Reshaping a nanobody against a mycobacterial single-stranded DNA-binding protein

The starting design is a 122-residue nanobody that rests all three CDR loops and part of its framework on the single-stranded DNA-binding protein of Mycobacteroides. Every structure and outcome described here comes from computer models, and none has been checked by experiment.

Target sequence: MPTTLTFIGNLAADPDLRFTPNGTAVAHFTLIDTPRKFDKQTNEFKDGEPIRQRVVVWGDQAENIAETATKGMRLWAIGHLEQRPEFEKDGEKIRPAVELNAEEVGPSLKWATATVTKATRKKAQG

Starting nanobody: QVQLQESGGGLVQAGDSLRLSCTTSGSISSFYALGWFRQAPGEEREFGASIRFDGRTYYADSVKGRFTISRDNAKNTVYLQMNSLKAEDTAVYYCAARWSPNTGPGPIYAYWGQGTQVTVSS

Predicted complex (target, then binder):
Amino acid sequence: MPTTLTFIGNLAADPDLRFTPNGTAVAHFTLIDTPRKFDKQTNEFKDGEPIRQRVVVWGDQAENIAETATKGMRLWAIGHLEQRPEFEKDGEKIRPAVELNAEEVGPSLKWATATVTKATRKKAQG
Amino acid sequence: QVQLQESGGGLVQAGDSLRLSCTTSGSISSFYALGWFRQAPGEEREFGASIRFDGRTYYADSVKGRFTISRDNAKNTVYLQMNSLKAEDTAVYYCAARWSPNTGPGPIYAYWGQGTQVTVSS
């Protein structure tokens, strides 16, 4: 049973948009969440350790997020965690990072507004 | 019944330019996207470039900066302008089209032309 995750954070760099041989878009990016934690010793809030989550998005949504998002933008992603098998490169064993395979992504409106343009084709007649 | 027909292939020298055309039997503006794929001898067919209904274009890394996809809705034609051609660009080039948005990693292009040969000699 896949592990479902909702992750909300700030985009570390512009999404990396690529295309597979069959023409399917795929985008990779990293979201960063830095929690604020109350410290009873100092009676003030402090930054906790940042949490970084790699995200992969497939298909036209990959194209759409690449057109929408730039470094620093706050995004949410909902999907399932996946980890590719360990492999060997140059004599070293490499454990790939855990990735969030996103079913859906979007901009966070917690501290921002957005203008939405539909990415659907109008039927072309005449 | 949608038919796609490529033209414009041929033998060229490395560094040359070539423009491919693909005409459709139906209205080109009805497709969600059109694209160009290529297949070198002994290789699998691979994505080259696509153009969406809204005009956005996308390219494989191997051709980015050298190839330009465009379309002319009035002529029901999609083009591939290929500049700075290399021997590794030698392939059969296929025009393809899809009606639907892509929601996953699987193959999505439903309509294919018969292909046009491009051969780049050094």

Residues are numbered sequentially along each chain, not by an antibody scheme. The nanobody's framework and CDR3 lie against a target strand and loop spanning L17 to T24. CDR2 and CDR3 meet a helix bearing the target's acidic D60, E63 and E67, while CDR1 and CDR2 reach a loop around its R121. All edits are to the nanobody, and each mutant is compared with the parent sequence, the best design so far.

The first mutant is F31->Q + R56->N. In CDR1, F31 grazes target R121, and in CDR2, R56 lies against target E67. Computed binding goes down, and no reliable pose emerges. Removing a positive charge beside the acidic helix may contribute, but the two edits cannot be separated.

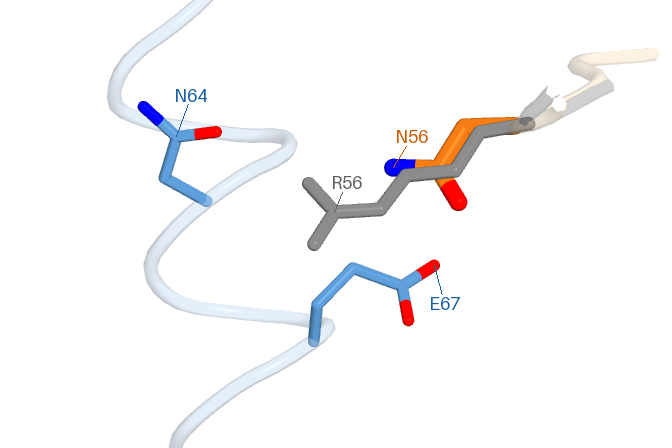
R56->N near target N64 and E67, overlaid on the parent's pose, with the old side chain gray, the new one orange and target residues blue. Dashes in these pictures mark polar contacts in a single prediction; only those that persist from model to model count as bonds in the text.

In S30->Y + Y32->F + Y58->L, S30 starts with a backbone hydrogen bond to target R121, Y32 touches target D60 and R121, and CDR2's Y58 covers target L17, F19 and E63. The combination is predicted to weaken binding. Its placement is uncertain, though leucine may cover the hydrophobic patch less well than a ring.

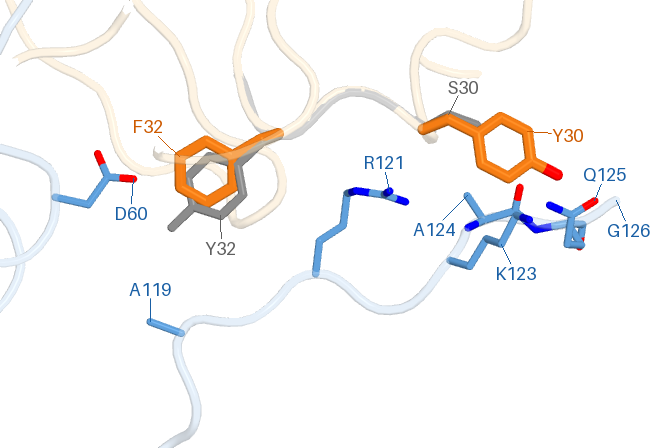
S30->Y + Y32->F overlaid on the parent's pose, near target D60, A119 and R121.

F53->N replaces a CDR2 ring resting on target T120 and R121. Computed binding is essentially unchanged, and the parent sequence stays. Asparagine only brushes that loop, but the nanobody's D54 now meets target A119 and its R56 forms a salt bridge with target E67, perhaps offsetting contacts lost elsewhere.

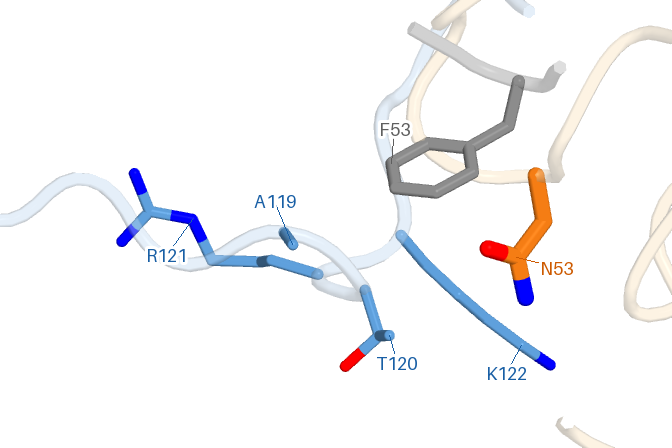
F53->N beside target A119, T120, R121 and K122.

Y58->W + P107->N alters the tyrosine over target L17, F19 and E63, along with a CDR3 proline that skims target N22. The pair is computed to be favorable and becomes the parent sequence. Tryptophan keeps the same partners, N107 packs against N22, the nanobody's R52 gains a hydrogen bond to the backbone of target D60, and R56 pairs with target E67. The broader ring plausibly covers the patch better, although either edit could be responsible.

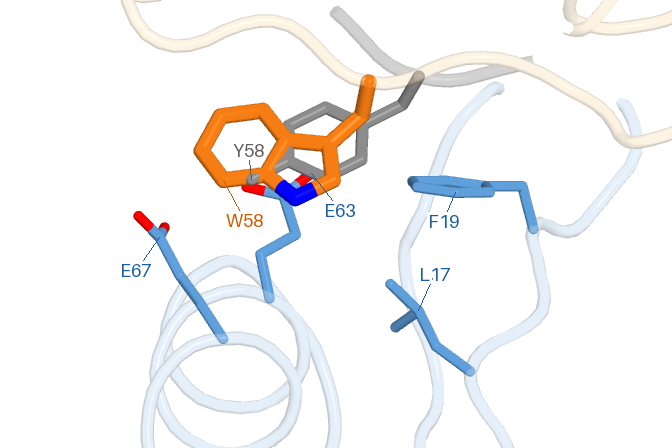
Y58->W with target L17, F19, E63 and E67.

S27->G + Y32->F + R56->F changes a CDR1 serine with no lasting contact, a tyrosine now only grazing target D60 and R121, and the arginine paired with target E67. Computed binding drops sharply. The model cannot place this mutant with confidence, but phenylalanine could not keep the salt bridge, a likely cost.

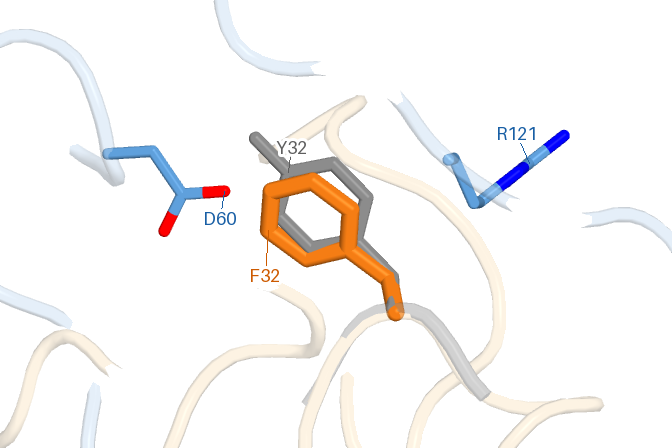
Y32->F overlaid on the parent's pose, beside target D60 and R121.

I108->G removes a CDR3 side chain that has no steady contact with the target. It is predicted to weaken binding and leaves the pose uncertain. Contacts do not explain this; glycine may loosen the loop in this sequence.

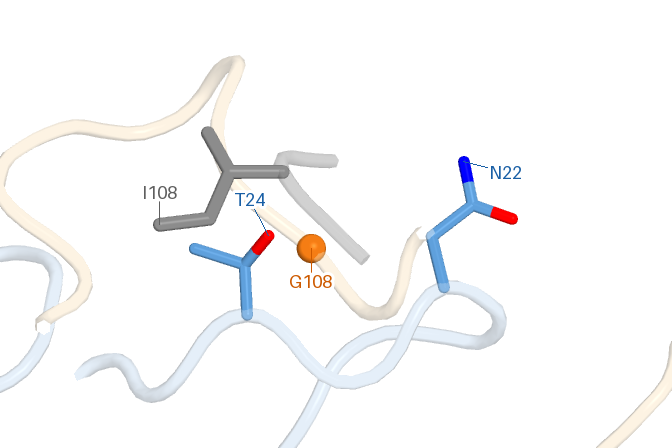
I108->G near target N22 and T24.

Next comes S30->F + F53->Y + N107->G. S30 lightly touches target R121, F53 lies along target A119 to R121, and N107 meets target N22. The set is computed to be strongly unfavorable. With no dependable pose, crowding from the new ring at position 30 and added flexibility in CDR3 remain conjectures.

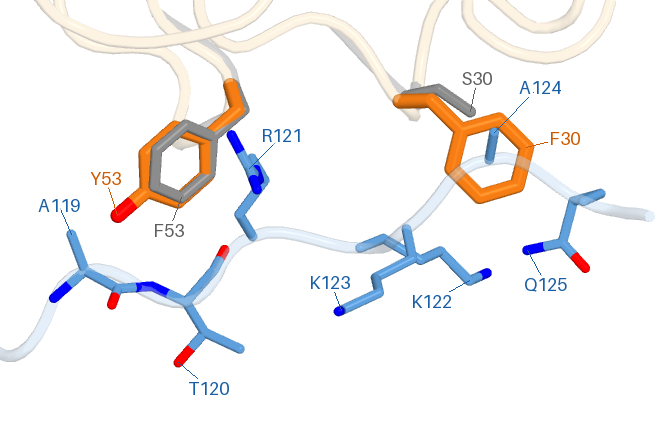
F53->Y + S30->F overlaid on the parent's pose, along target A119 to Q125.

F53->W enlarges the ring lying on target A119, T120 and R121. Computed binding holds about level, so the edit is not kept. Tryptophan retains those contacts and hydrogen-bonds to the A119 backbone, but the nanobody's F47 loses a backbone bond to target P21, which may cancel the gain.

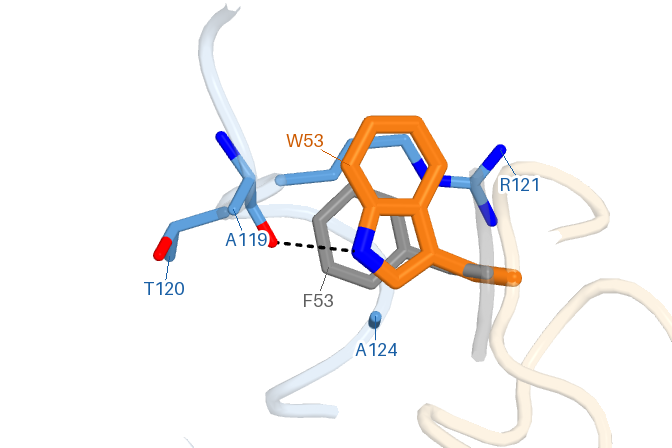
F53->W against target A119, T120 and R121.

R98->Y + N102->W + P105->I rewrites three CDR3 contacts. R98 forms a salt bridge with target D60, N102 hydrogen-bonds to target D60 and T24, and P105 rests on target W58 while its backbone bonds to T24. The mutant is predicted to weaken binding greatly, and no credible pose is found. Trading a charge, a compact polar group and a rigid proline for hydrophobic bulk probably disrupts this network.

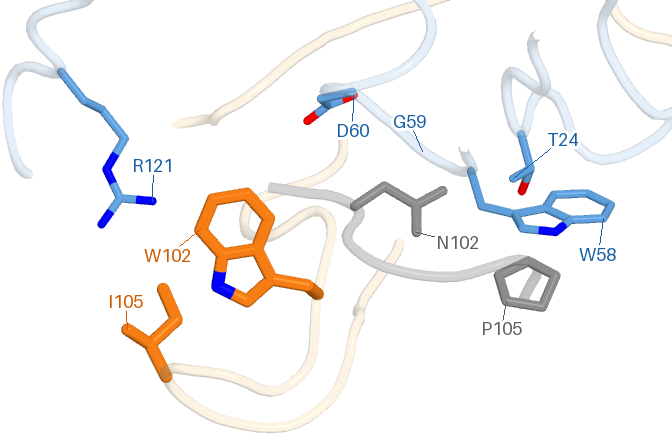
N102->W + P105->I overlaid on the parent's pose, near target T24, W58, G59 and D60.

S29->D + Y109->H concerns two peripheral residues: S29 in CDR1 has no stable partner, and Y109 in CDR3 just reaches target N22. Computed binding falls steeply, with no trustworthy pose. Such sparse contacts do not account for the loss.

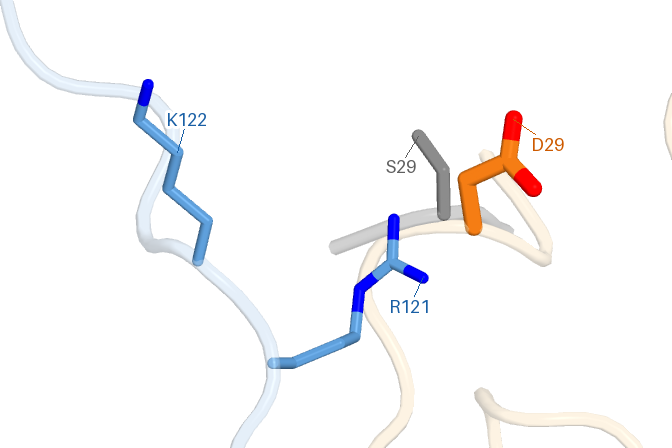
S29->D near target R121 and K122.

In Y32->R + G106->D + N107->E, the tyrosine is in marginal contact with target D60 and R121, the glycine's backbone bonds to target T24, and the asparagine lies on target N22. Together the edits are predicted to strengthen binding, and all three enter the parent sequence. R32 forms a salt bridge with target D60, as the nanobody's R52 now does, while D106 and E107 preserve their predecessors' contacts. Charge pairing at D60 is an appealing explanation, though this mutant does not isolate it.

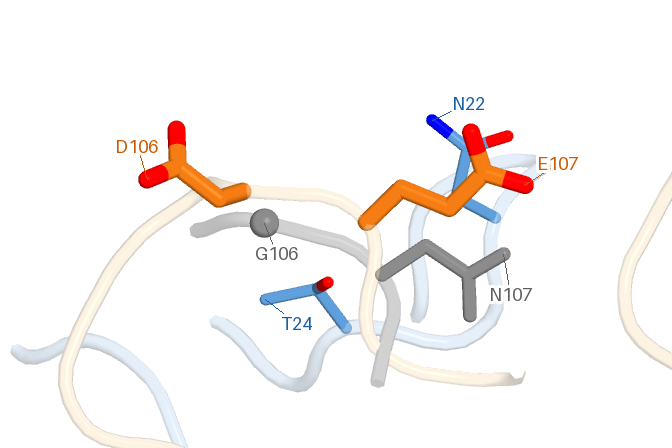
N107->E + G106->D beside target N22 and T24.

R56->E + P105->L replaces the arginine that engages target N64 and E67 and the proline resting on target W58. The result is computed to be highly unfavorable. No pose is convincing, but glutamate would face a like charge at E67, and leucine would relax the proline's hold on the loop.

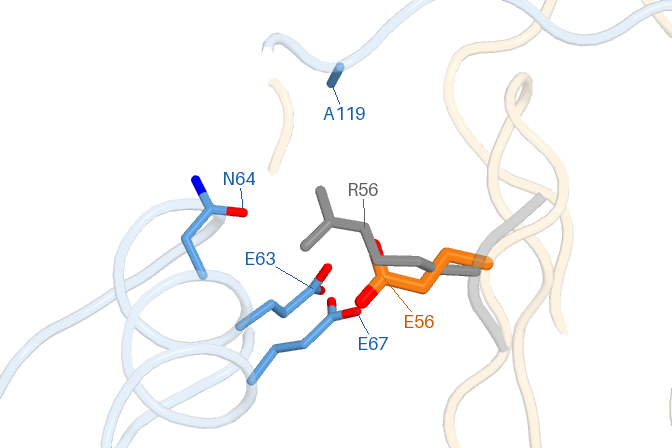
R56->E overlaid on the parent's pose, facing target E63, N64 and E67.

I108->G is now applied to the current parent sequence, where the isoleucine still lacks a steady target contact. Computed binding goes up, and the edit is carried forward. The backbones of G108 and E107 bond to target T24 in place of D106, and the nanobody's R98 gains a salt bridge with target E63. Since the same edit was unfavorable earlier, glycine's freedom seems useful only in a suitable setting, perhaps supplied by the newly acidic neighbors.

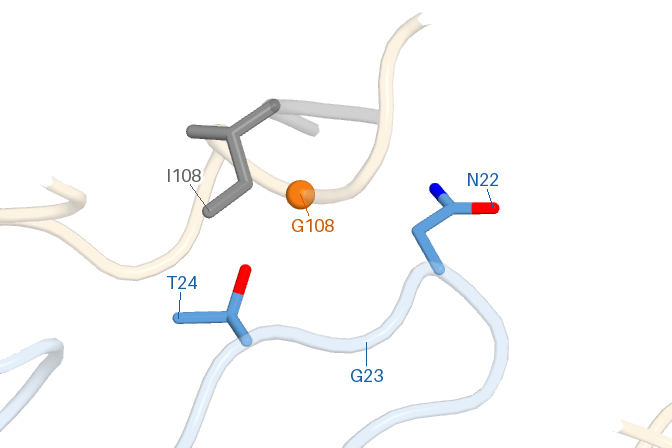
I108->G beside target N22, G23 and T24.

R32->Y + W99->R + E107->N changes the arginine paired with target D60, a CDR3 tryptophan with no regular target contact, and the glutamate whose backbone bonds to target T24. This is predicted to weaken binding. Y32 and N107 make only glancing contact with those partners, and R99 finds none. The lost salt bridge and hydrogen bond are likely causes, though replacing W99 could also matter.

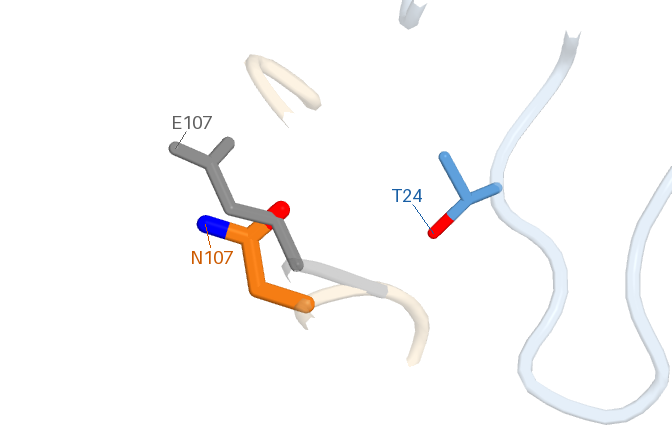
E107->N next to target T24.

F53->W is tried on this parent sequence, where F53 packs along target A119 to R121 and shares a backbone bond with target K122. Computed binding goes down. Tryptophan keeps these contacts, but the nanobody loses the bonds from F31 to target R121, R52 to target D60, and G108 to target T24. The larger ring, tolerated earlier, may displace this rearranged interface.

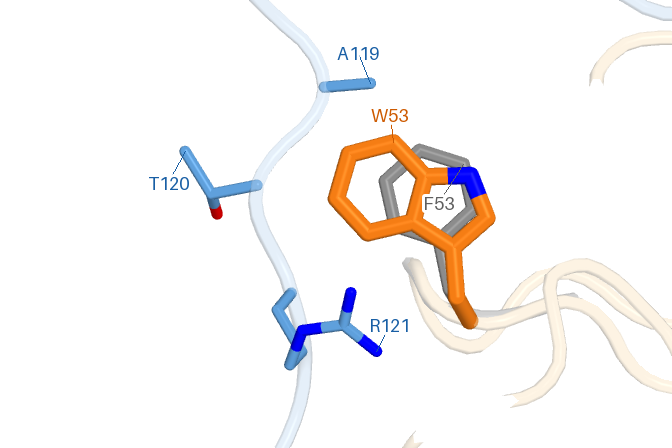
F53->W with target A119, T120 and R121.

The best design therefore carries Y32->R + Y58->W + G106->D + P107->E + I108->G. It is predicted to bind far more strongly than the starting design, with moderate confidence in the modelled interface.

Final nanobody: QVQLQESGGGLVQAGDSLRLSCTTSGSISSFRALGWFRQAPGEEREFGASIRFDGRTWYADSVKGRFTISRDNAKNTVYLQMNSLKAEDTAVYYCAARWSPNTGPDEGYAYWGQGTQVTVSS

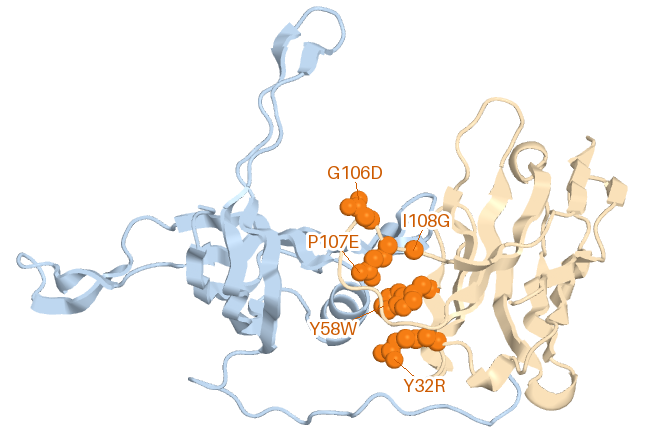
The final complex, with the target pale blue, the nanobody pale orange and side chains that differ from the start as orange spheres.

For this target, the predictions favor positive charge facing the acidic helix: nanobody arginines at 32, 52 and 98 around target D60 and E63, and at 56 beside target E67. They favor a broad aromatic at nanobody position 58 over target L17 and F19, with framework contacts alongside. Phenylalanine suffices at 53, where tryptophan brings no gain. In CDR3, they favor keeping N102 at target D60 and P105 on target W58, and presenting backbone to target T24, with glycine at 108 helping only in the later sequence containing D106 and E107. They disfavor removing or reversing the positive charges, putting bulky rings at 30 or 102, and assuming that residues with few contacts are free to change, although these warnings rest largely on combined edits.